User: How does a nanobody grip a surface where exposed hydrophobic side chains lie among charged ones? The target is a halobacterial output domain-containing protein.

Target sequence: MTDRDETTTERSPDADEPARGDTFGVGVHVTETELRFVVNVPSDIDSGWTDPDEFQRLVERATWERLDQEQVLRTIATHNPVDETVFLGRITLTPDGTVVAHDLREPVFDAE

Starting nanobody: EVQLVESGGGLVQAGGSLRLSCAASGSILSLFQTGWYRQAPGKQRVVVASITFLGKITYSNSVKGRFTISRDNAKNTVYLQMNSLKPEDTAVYYCWLKGLLSGDYWGQGTQVTVSS

Predicted starting complex, target first:
């Protein structure tokens, strides 16, 4: 049976899904004093992620490799939505830090 | 990589003034909480002044009215104007920036020595 592989070729057909990864939501939370990078961790995260500080650093690095940090942070700071989290999208990583998929976007605020 | 480079330290007589500068690279200072710490010999490093990304400024009680923190966003630089200096202001002064996720960034420090 021939598969249509134009949209789903990222998965290896010969593995027991060891490289599926977990999907993290990413955003920037705005407080009165700082901007914080925040990671929304899935409840069913793979037990291979044993160090919360390590995987959050990996997620942040992968995010800034794909979005322009200066532009993103400047846009958020200018709008200044205090006590809100500005969602940047989702990123899927394996525990070794390999990005298997992402849907990241620059923040957009209505003009007024 | 974030780098902070201080300058402007030196030897000054009591009652005198100095202006410290901290130039940042790899980061945009106006988007972070940043400021100045100092460490006198044999003592802990303590906050002197800080400025939030919104521009809110806080001073330690020991320097209020004598020191002024400011920032020049176009030069990506934060300053500490130190007036009416006293011998007890003698310390290594460190530029500081708070990271987005966790952790802090520090410069190498600049020595300020106030002679009586």
């Amino acid at each position: 049976m021939t598969d249509r592989d134009e949209t789903t070729t990222e998965r290896s057909p010969d593995a027991d899904e060891p490289a599926r990864g977990d999907t993290f939501g990413v955003g920037v939370h705005v407080t009165e004093t700082e901007l914080r990078f925040v990671v929304n961790v899935p409840s069913d995260i793979d037990s291979g992620w044993t160090d919360p500080d390590e995987f959050q650093r990996l997620v942040e690095r992968a995010t800034w490799e794909r979005l322009d940090q200066e532009q993103v942070l400047r846009t958020i700071a200018t709008h200044n939505p205090v006590d809100e989290t500005v969602f940047l999208g989702r990123i899927t990583l394996t525990p070794d830090g390999t990005v298997v998929a992402h849907d990241l976007r620059e923040p957009v605020f209505d003009a007024e | 990589e974030v780098q902070l480079v201080e300058s402007g330290g030196g030897l000054v007589q009591a009652g005198g003034s100095l202006r410290l500068s901290c130039a940042a690279s790899g980061s945009i200072l106006s988007l972070f909480q940043t400021g100045w710490y100092r460490q006198a010999p044999g003592k802990q490093r303590v906050v002197v002044a800080s400025i939030t990304f919104l521009g809110k400024i806080t001073y330690s009680n020991s320097v209020k009215g004598r020191f002024t923190i400011s920032r020049d966003n176009a030069k990506n630089t934060v300053y500490l104007q130190m007036n009416s200096l006293k011998p007890e202001d003698t310390a290594v002064y460190y530029c500081w920036l708070k990271g987005l996720l966790s952790g802090d960034y520090w410069g190498q420090g600049t020595q300020v020595t106030v002679s009586s």

Advisor: It has to cover the greasy parts without stranding charges away from water. All structures and binding effects here are computed from modelled interfaces, not measured. Numbering is sequential along each chain. The best design so far is the reference, initially the starting nanobody, and each step edits it.

User: Judge the nanobody variant with Phe32Pro and Leu100Val: does binding drop?

Advisor: Yes, predicted binding drops sharply, and no reliable pose emerges. In the reference, CDR1's Phe32 touches target Leu73, while CDR3's Leu100 nestles against target Leu35, Phe37, Trp64 and Leu73. Both edits shrink hydrophobic side chains, and proline also constrains the backbone, so either could be responsible.

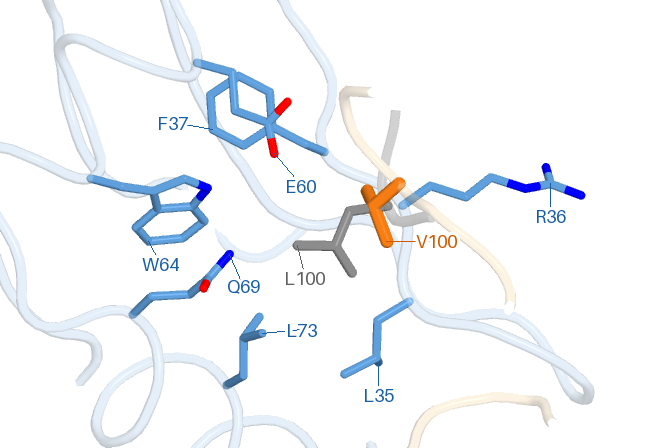
Leu100Val laid onto the reference pose near target Leu35, Phe37, Trp64 and Leu73, with the old side chain gray, the new one orange and target residues blue. The close-ups each come from a single predicted structure, whose polar contacts are dashed; the discussion ignores those that don't recur across predictions.

User: Should Leu54Lys go into affinity maturation?

Advisor: Yes, it is predicted to boost binding. Leu54 in CDR2 only grazes target Glu32 and Asn80. Lysine lies against Glu32 and forms a salt bridge with it, which probably suits this acidic loop better. This variant becomes the reference.

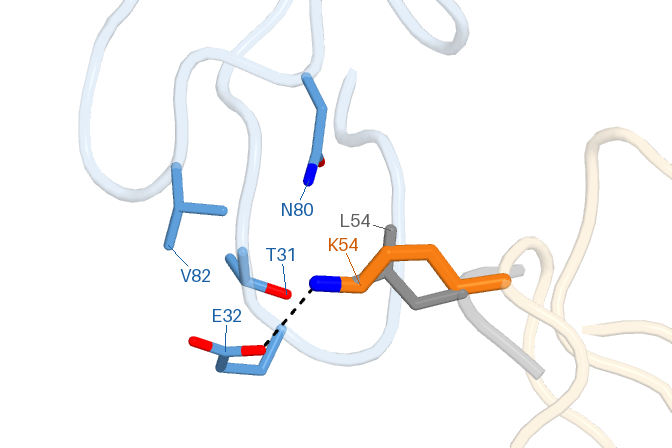
Leu54Lys beside target Glu32 and Asn80.

User: Can you tell me whether Phe53Trp with Ser102Asn damages the interface?

Advisor: Yes, predicted binding suffers. CDR2's Phe53 contacts target Thr33, Glu34, Leu35 and Ala77. Tryptophan keeps these, reaches target Val30 and hydrogen-bonds to the target's Thr31 backbone. In CDR3, Asn102 brushes target Asp53 where serine had no steady partner, and Lys98 gains a salt bridge to target Glu34. These gains don't explain the decline.

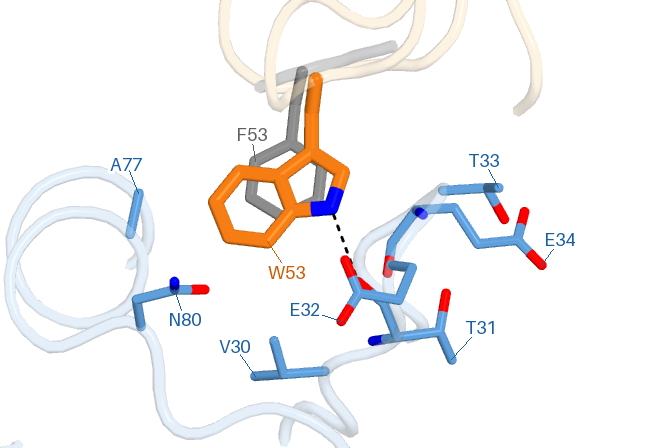
Phe53Trp among target Val30, Thr31, Thr33, Glu34 and Ala77.

User: Judge Phe53Asn with Lys98Pro: does binding fall?

Advisor: Yes, steeply in the prediction, with no dependable pose. Asparagine gives up the ring that covers target Leu35 and Ala77. Proline removes the lysine beside target Glu34 and may distort CDR3. Their effects can't be separated.

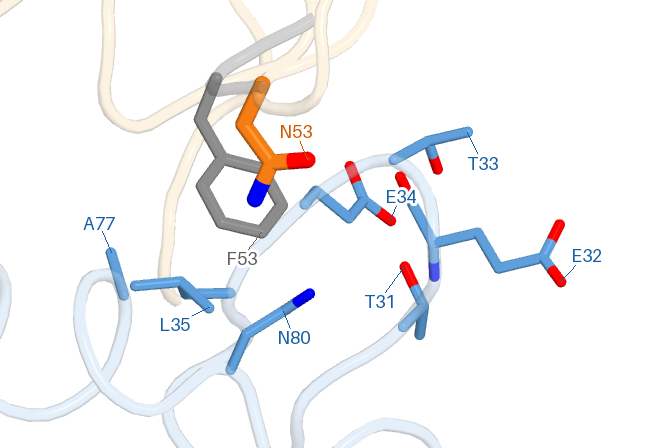
Phe53Asn near target Thr33, Glu34, Leu35 and Ala77.

User: Are Gln33Asn and Lys54Leu worth carrying forward?

Advisor: No, they are expected to undermine binding badly, and the pose becomes uncertain. Leucine forfeits the salt bridge to target Glu32. Yet the starting design managed with Leu54, which suggests that shortening CDR1's Gln33 also matters, although it only skims target Thr33 and Glu34.

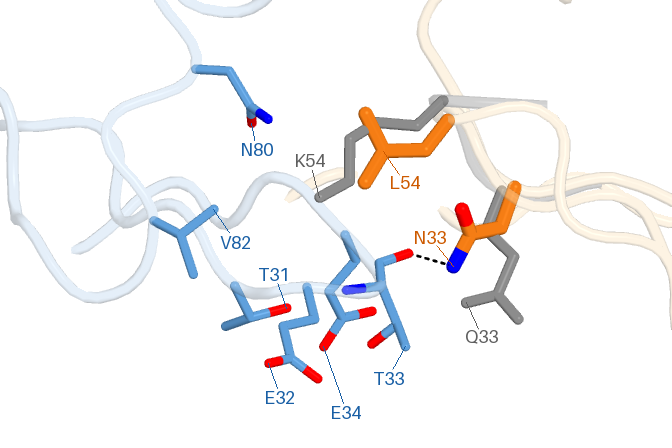
Lys54Leu and Gln33Asn near target Glu32, Thr33 and Glu34.

User: Does Lys98Leu harm the interface?

Advisor: Yes, modelled binding weakens. The nanobody's Lys98 rests against target Glu34, whereas leucine hardly reaches it. A long, positive side chain plausibly complements that carboxylate better than a branched hydrocarbon.

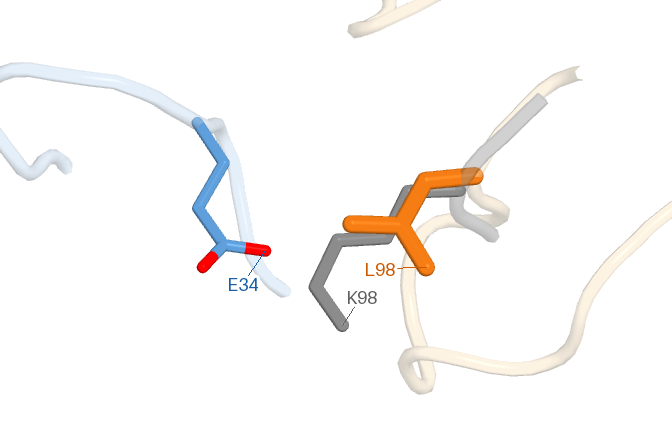
Lys98Leu beside target Glu34.

User: Judge Leu100Phe with Ser102Asn: does binding drop?

Advisor: No, predicted binding climbs, making this the reference. Phe100 keeps target Phe37, Trp64 and Leu73 and adds Arg36 and Glu60, though it loses Leu35 and leucine's backbone hydrogen bond with Phe37. Asn102 now hydrogen-bonds to the target helix at Glu60, Arg61 and the Arg57 backbone.

Nearby, the nanobody's Leu101 trades contact with target Arg57 for a backbone hydrogen bond to Glu60, and Lys98 forms a salt bridge with target Glu34. Asn102 made no such bonds in its earlier pairing, so the edits may cooperate, but neither is isolated.

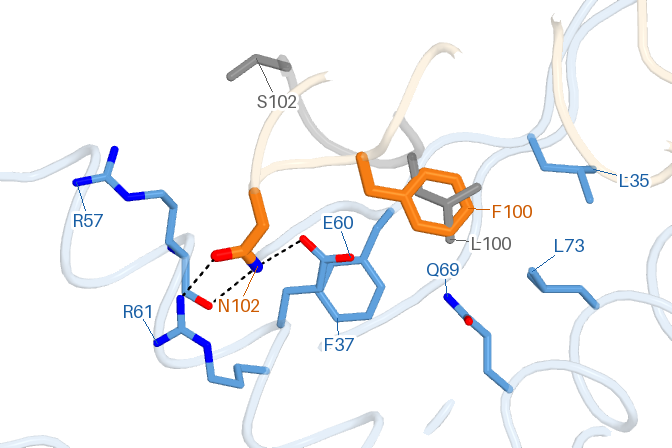
Leu100Phe and Ser102Asn against target Phe37, Arg57, Glu60, Arg61 and Leu73.

User: Should Phe53Tyr and Lys54Asp go into maturation?

Advisor: No, they are predicted to reduce binding. Tyr53 hydrogen-bonds to target Asn80 and, backbone to backbone, to Thr33, but leaves Ala77. Asp54 lacks the bond to target Asn80 that lysine makes in this reference, and sets a negative charge against target Glu32. Repulsion could outweigh the new bonds, though the nanobody's Leu31 also loses target Arg74.

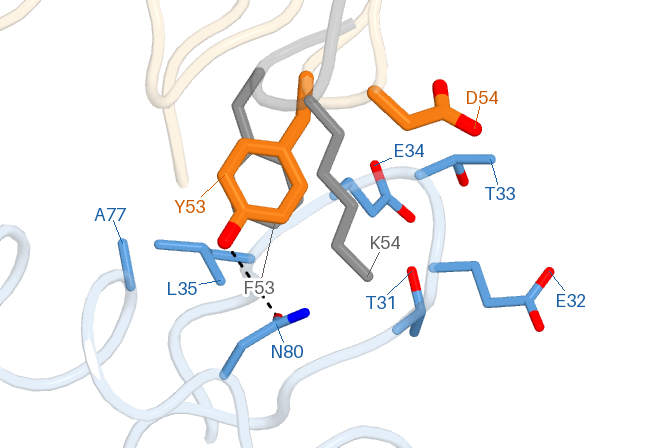
Phe53Tyr and Lys54Asp near target Glu32, Thr33, Ala77 and Asn80.

User: Can you tell me whether Phe100Tyr damages the interface?

Advisor: Yes, predicted binding suffers severely, and no trustworthy pose remains. The only addition is a hydroxyl, on a ring that sits among target Phe37, Trp64 and Leu73. That site may lack either room or a hydrogen-bond partner for it.

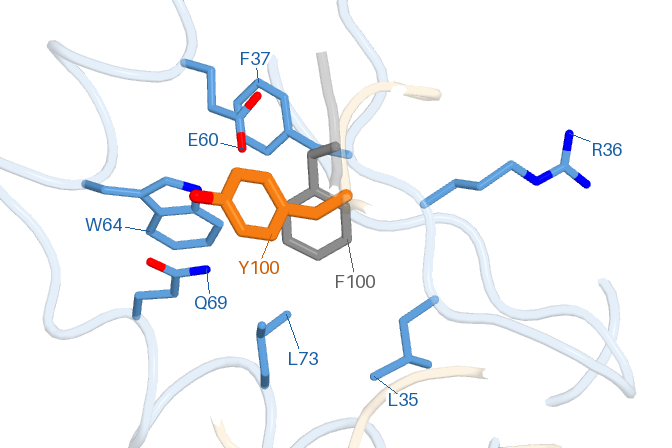
Phe100Tyr among target Phe37, Glu60, Trp64 and Leu73.

User: Judge Ser30His with Leu101Phe: does binding fall?

Advisor: No, it holds about steady in the prediction, so the reference stays. In CDR1, His30 loses serine's faint touch on target Arg74. Phe101 retains target Phe37, Gln56 and the backbone bond to Glu60, gaining Val39 and Arg57 but losing its packing against Glu60. Some hydrogen bonds also appear elsewhere, so extra contacts need not bring a net benefit.

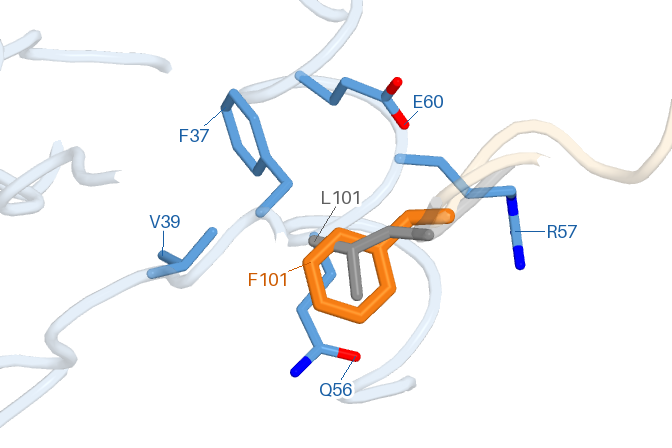
Leu101Phe near target Phe37, Val39, Gln56, Arg57 and Glu60.

User: Does Lys98Asp belong in maturation?

Advisor: No, it is expected to undermine binding greatly, and the model finds no convincing pose. Aspartate replaces the salt-bridge partner of target Glu34 with a shorter side chain that would probably repel it.

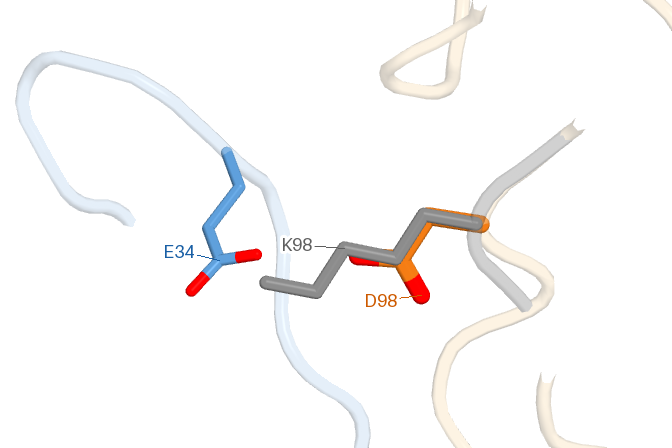
Lys98Asp laid onto the reference pose beside target Glu34.

User: Do Leu31Phe and Phe53Trp hurt the interface?

Advisor: No, predicted binding benefits, and this becomes the reference. CDR1's Phe31 keeps leucine's contacts with target Leu73 and Arg74 and extends to Ala77. Trp53 again adds target Val30 and a hydrogen bond to the Thr31 backbone, while the nanobody's Phe100 picks up target Leu35.

The larger rings may jointly fill the space between the target's strand and helix. Trp53 appeared in a weaker variant earlier, so its value may depend on its neighbours, or Phe31 may supply the gain.

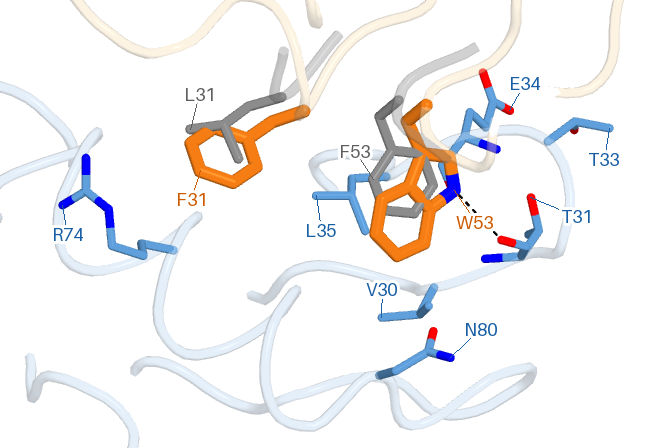
Leu31Phe and Phe53Trp near target Val30, Thr31, Leu35 and Arg74.

User: Judge Phe31Tyr with Thr52Asp: does binding drop?

Advisor: Yes, predicted binding plunges. Tyr31 keeps the ring's contacts and adds target Leu35, and CDR2's Asp52 touches target Thr33 as threonine did. Contacts alone don't explain this. Possible costs are a hydroxyl in hydrophobic surroundings and an acid near target Glu32 and Glu34.

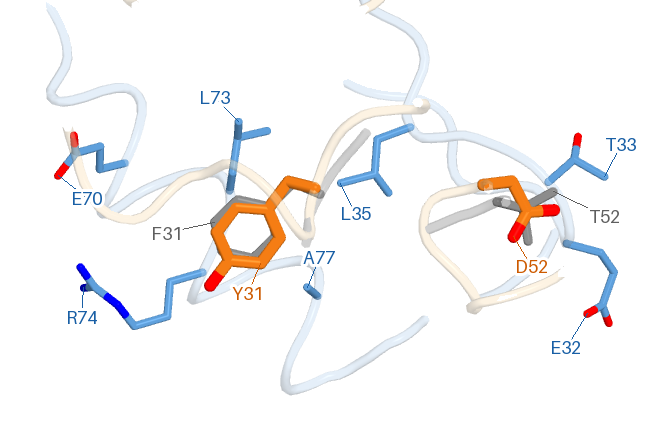
Phe31Tyr and Thr52Asp near target Glu32, Thr33, Leu35, Leu73 and Ala77.

User: Should Thr52Ser and Lys98Leu go forward?

Advisor: No, they are predicted to weaken binding considerably. Without threonine's methyl group, Ser52 scarcely meets target Thr33. Leu98 loses the salt bridge to target Glu34, and the nanobody's Lys54 slips off target Glu32. The hold on this loop seems to loosen broadly. Leu98 was unfavourable alone, so serine's share is unclear.

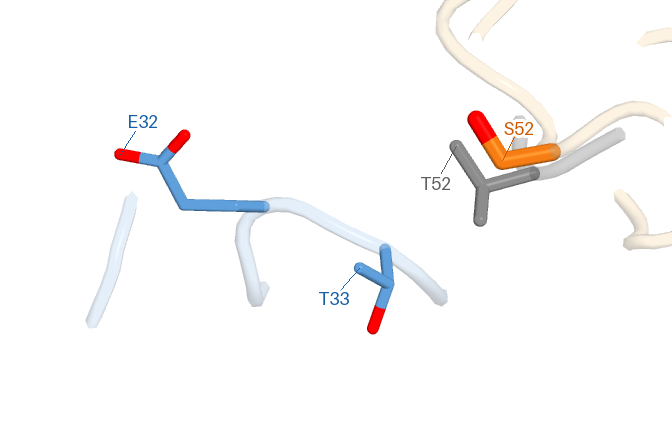
Thr52Ser beside target Glu32 and Thr33.

User: Would Phe31Val with Phe100Thr damage the interface?

Advisor: Yes, modelled binding suffers heavily. Val31 touches target Leu35, Leu73 and Arg74 but misses Ala77. Thr100 hydrogen-bonds to target Glu60 while abandoning Leu35, Arg36, Phe37, Trp64 and Leu73. The polar bond probably cannot repay so much lost hydrophobic burial, though valine may contribute too.

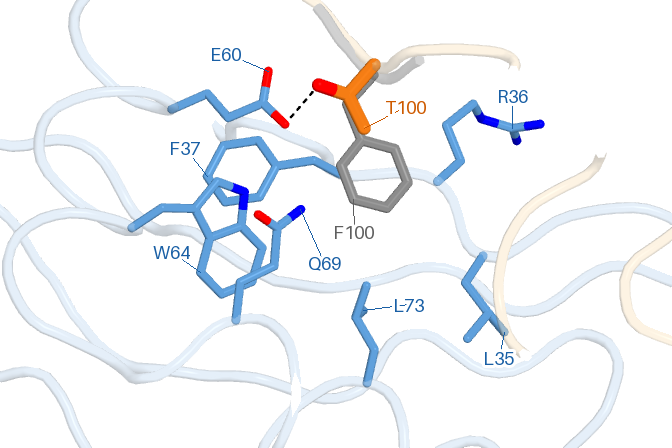
Phe100Thr near target Leu35, Phe37, Glu60, Trp64 and Leu73.

User: Judge Ser27Glu with Phe100Arg: does binding fall?

Advisor: Yes, drastically in the prediction, leaving no credible pose. CDR1's Ser27 lightly touches target Glu70 and Arg74, so glutamate would face mixed charges. Arg100 would push a charge toward target Phe37, Trp64 and Leu73, which looks costlier, but neither edit is tested alone.

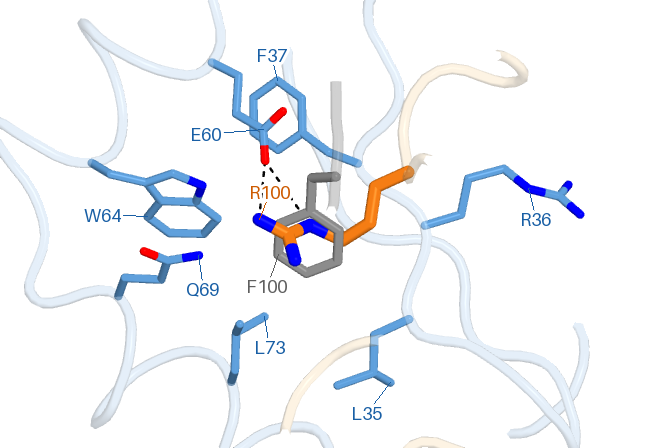
Phe100Arg among target Phe37, Glu60, Trp64 and Leu73.

User: Is Lys98Asn one for maturation?

Advisor: No, it is expected to erode binding substantially. Short, neutral asparagine makes no lasting contact where lysine paired with target Glu34. The nanobody's Lys54 also loses target Glu32, and Asn102 loses its bond to the target's Arg57 backbone. Lys98 may therefore help seat both CDR2 and CDR3.

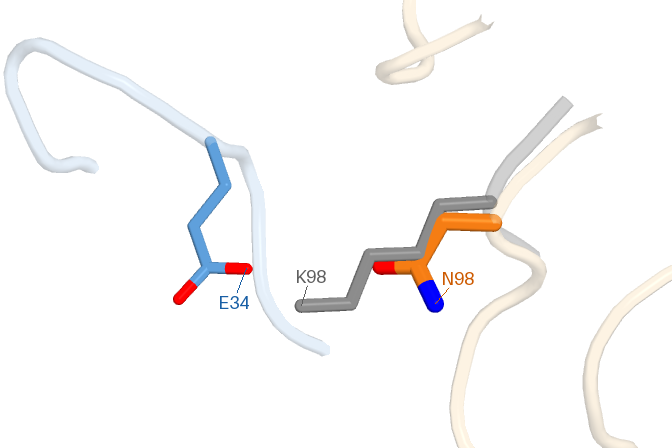
Lys98Asn beside target Glu34.

User: Can you tell me whether Lys98Arg with Phe100Ile damages the interface?

Advisor: Yes, predicted binding deteriorates sharply, without a settled pose. Arginine keeps the charge facing target Glu34 but is bulkier. Isoleucine stays hydrophobic but branches near the backbone and may not span the patch around target Trp64. Shape could matter at either position.

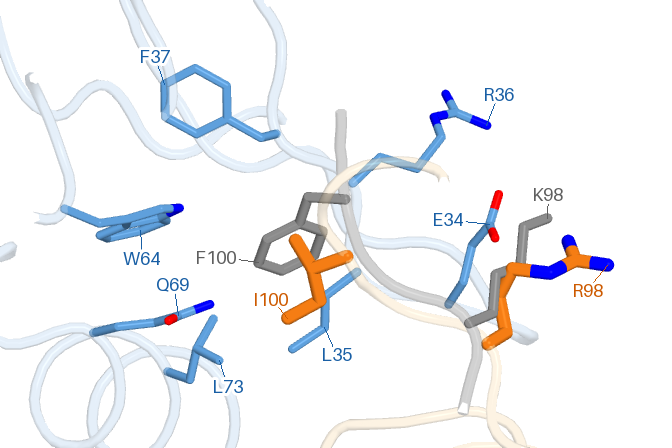
Phe100Ile and Lys98Arg near target Glu34, Phe37, Trp64 and Leu73.

User: Judge Phe100Tyr with Leu101Val: does binding drop?

Advisor: Yes, predicted binding falls steeply, and the pose is unresolved. Valine might shorten the nanobody's reach toward target Phe37 and Gln56, but Tyr100 alone had a similar effect earlier, so this says little about valine.

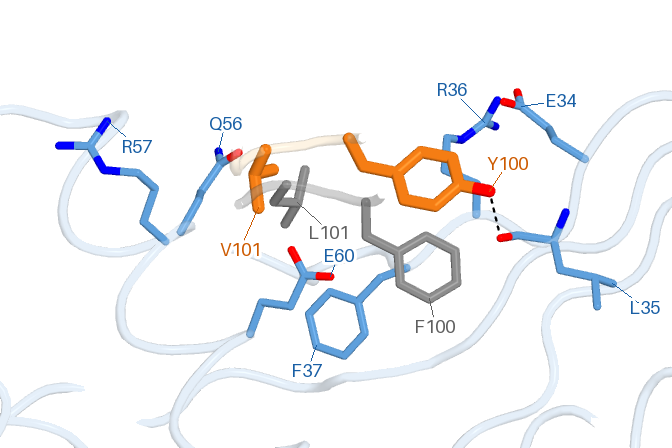
Phe100Tyr and Leu101Val near target Phe37, Gln56 and Glu60.

User: Which design comes out best, and what does this target want?

Advisor: The best carries Leu31Phe, Phe53Trp, Leu54Lys, Leu100Phe and Ser102Asn. It has a confidently modelled interface and far better predicted binding than the start.

Final sequence: EVQLVESGGGLVQAGGSLRLSCAASGSILSFFQTGWYRQAPGKQRVVVASITWKGKITYSNSVKGRFTISRDNAKNTVYLQMNSLKPEDTAVYYCWLKGFLNGDYWGQGTQVTVSS

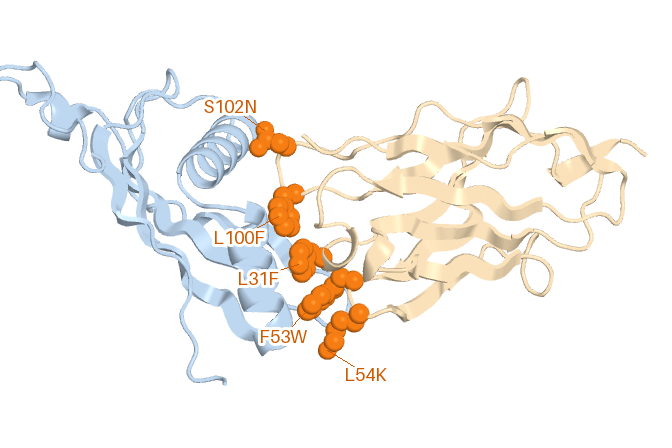
The final complex, with the target pale blue, the nanobody pale orange and side chains that differ from the start as orange spheres.

The predictions favor a hydrophobic centre with matched polar edges. Nanobody Phe100 covers target Leu35, Phe37, Trp64 and Leu73, flanked by leucine or perhaps phenylalanine at 101. Phe31 and Trp53, favored as a pair, extend that cover toward target Ala77 and Val30. At the edges, the models favor Lys98 for target Glu34, Lys54 beside target Glu32, and Asn102, alongside Phe100, for hydrogen bonds to the helix at target Arg57 and Glu60.

They argue most directly against tyrosine at 100 and against leucine, asparagine or aspartate at 98. Paired edits also caution against small or charged residues at 100, and against acids at 52 or 54, facing the target's acidic loop.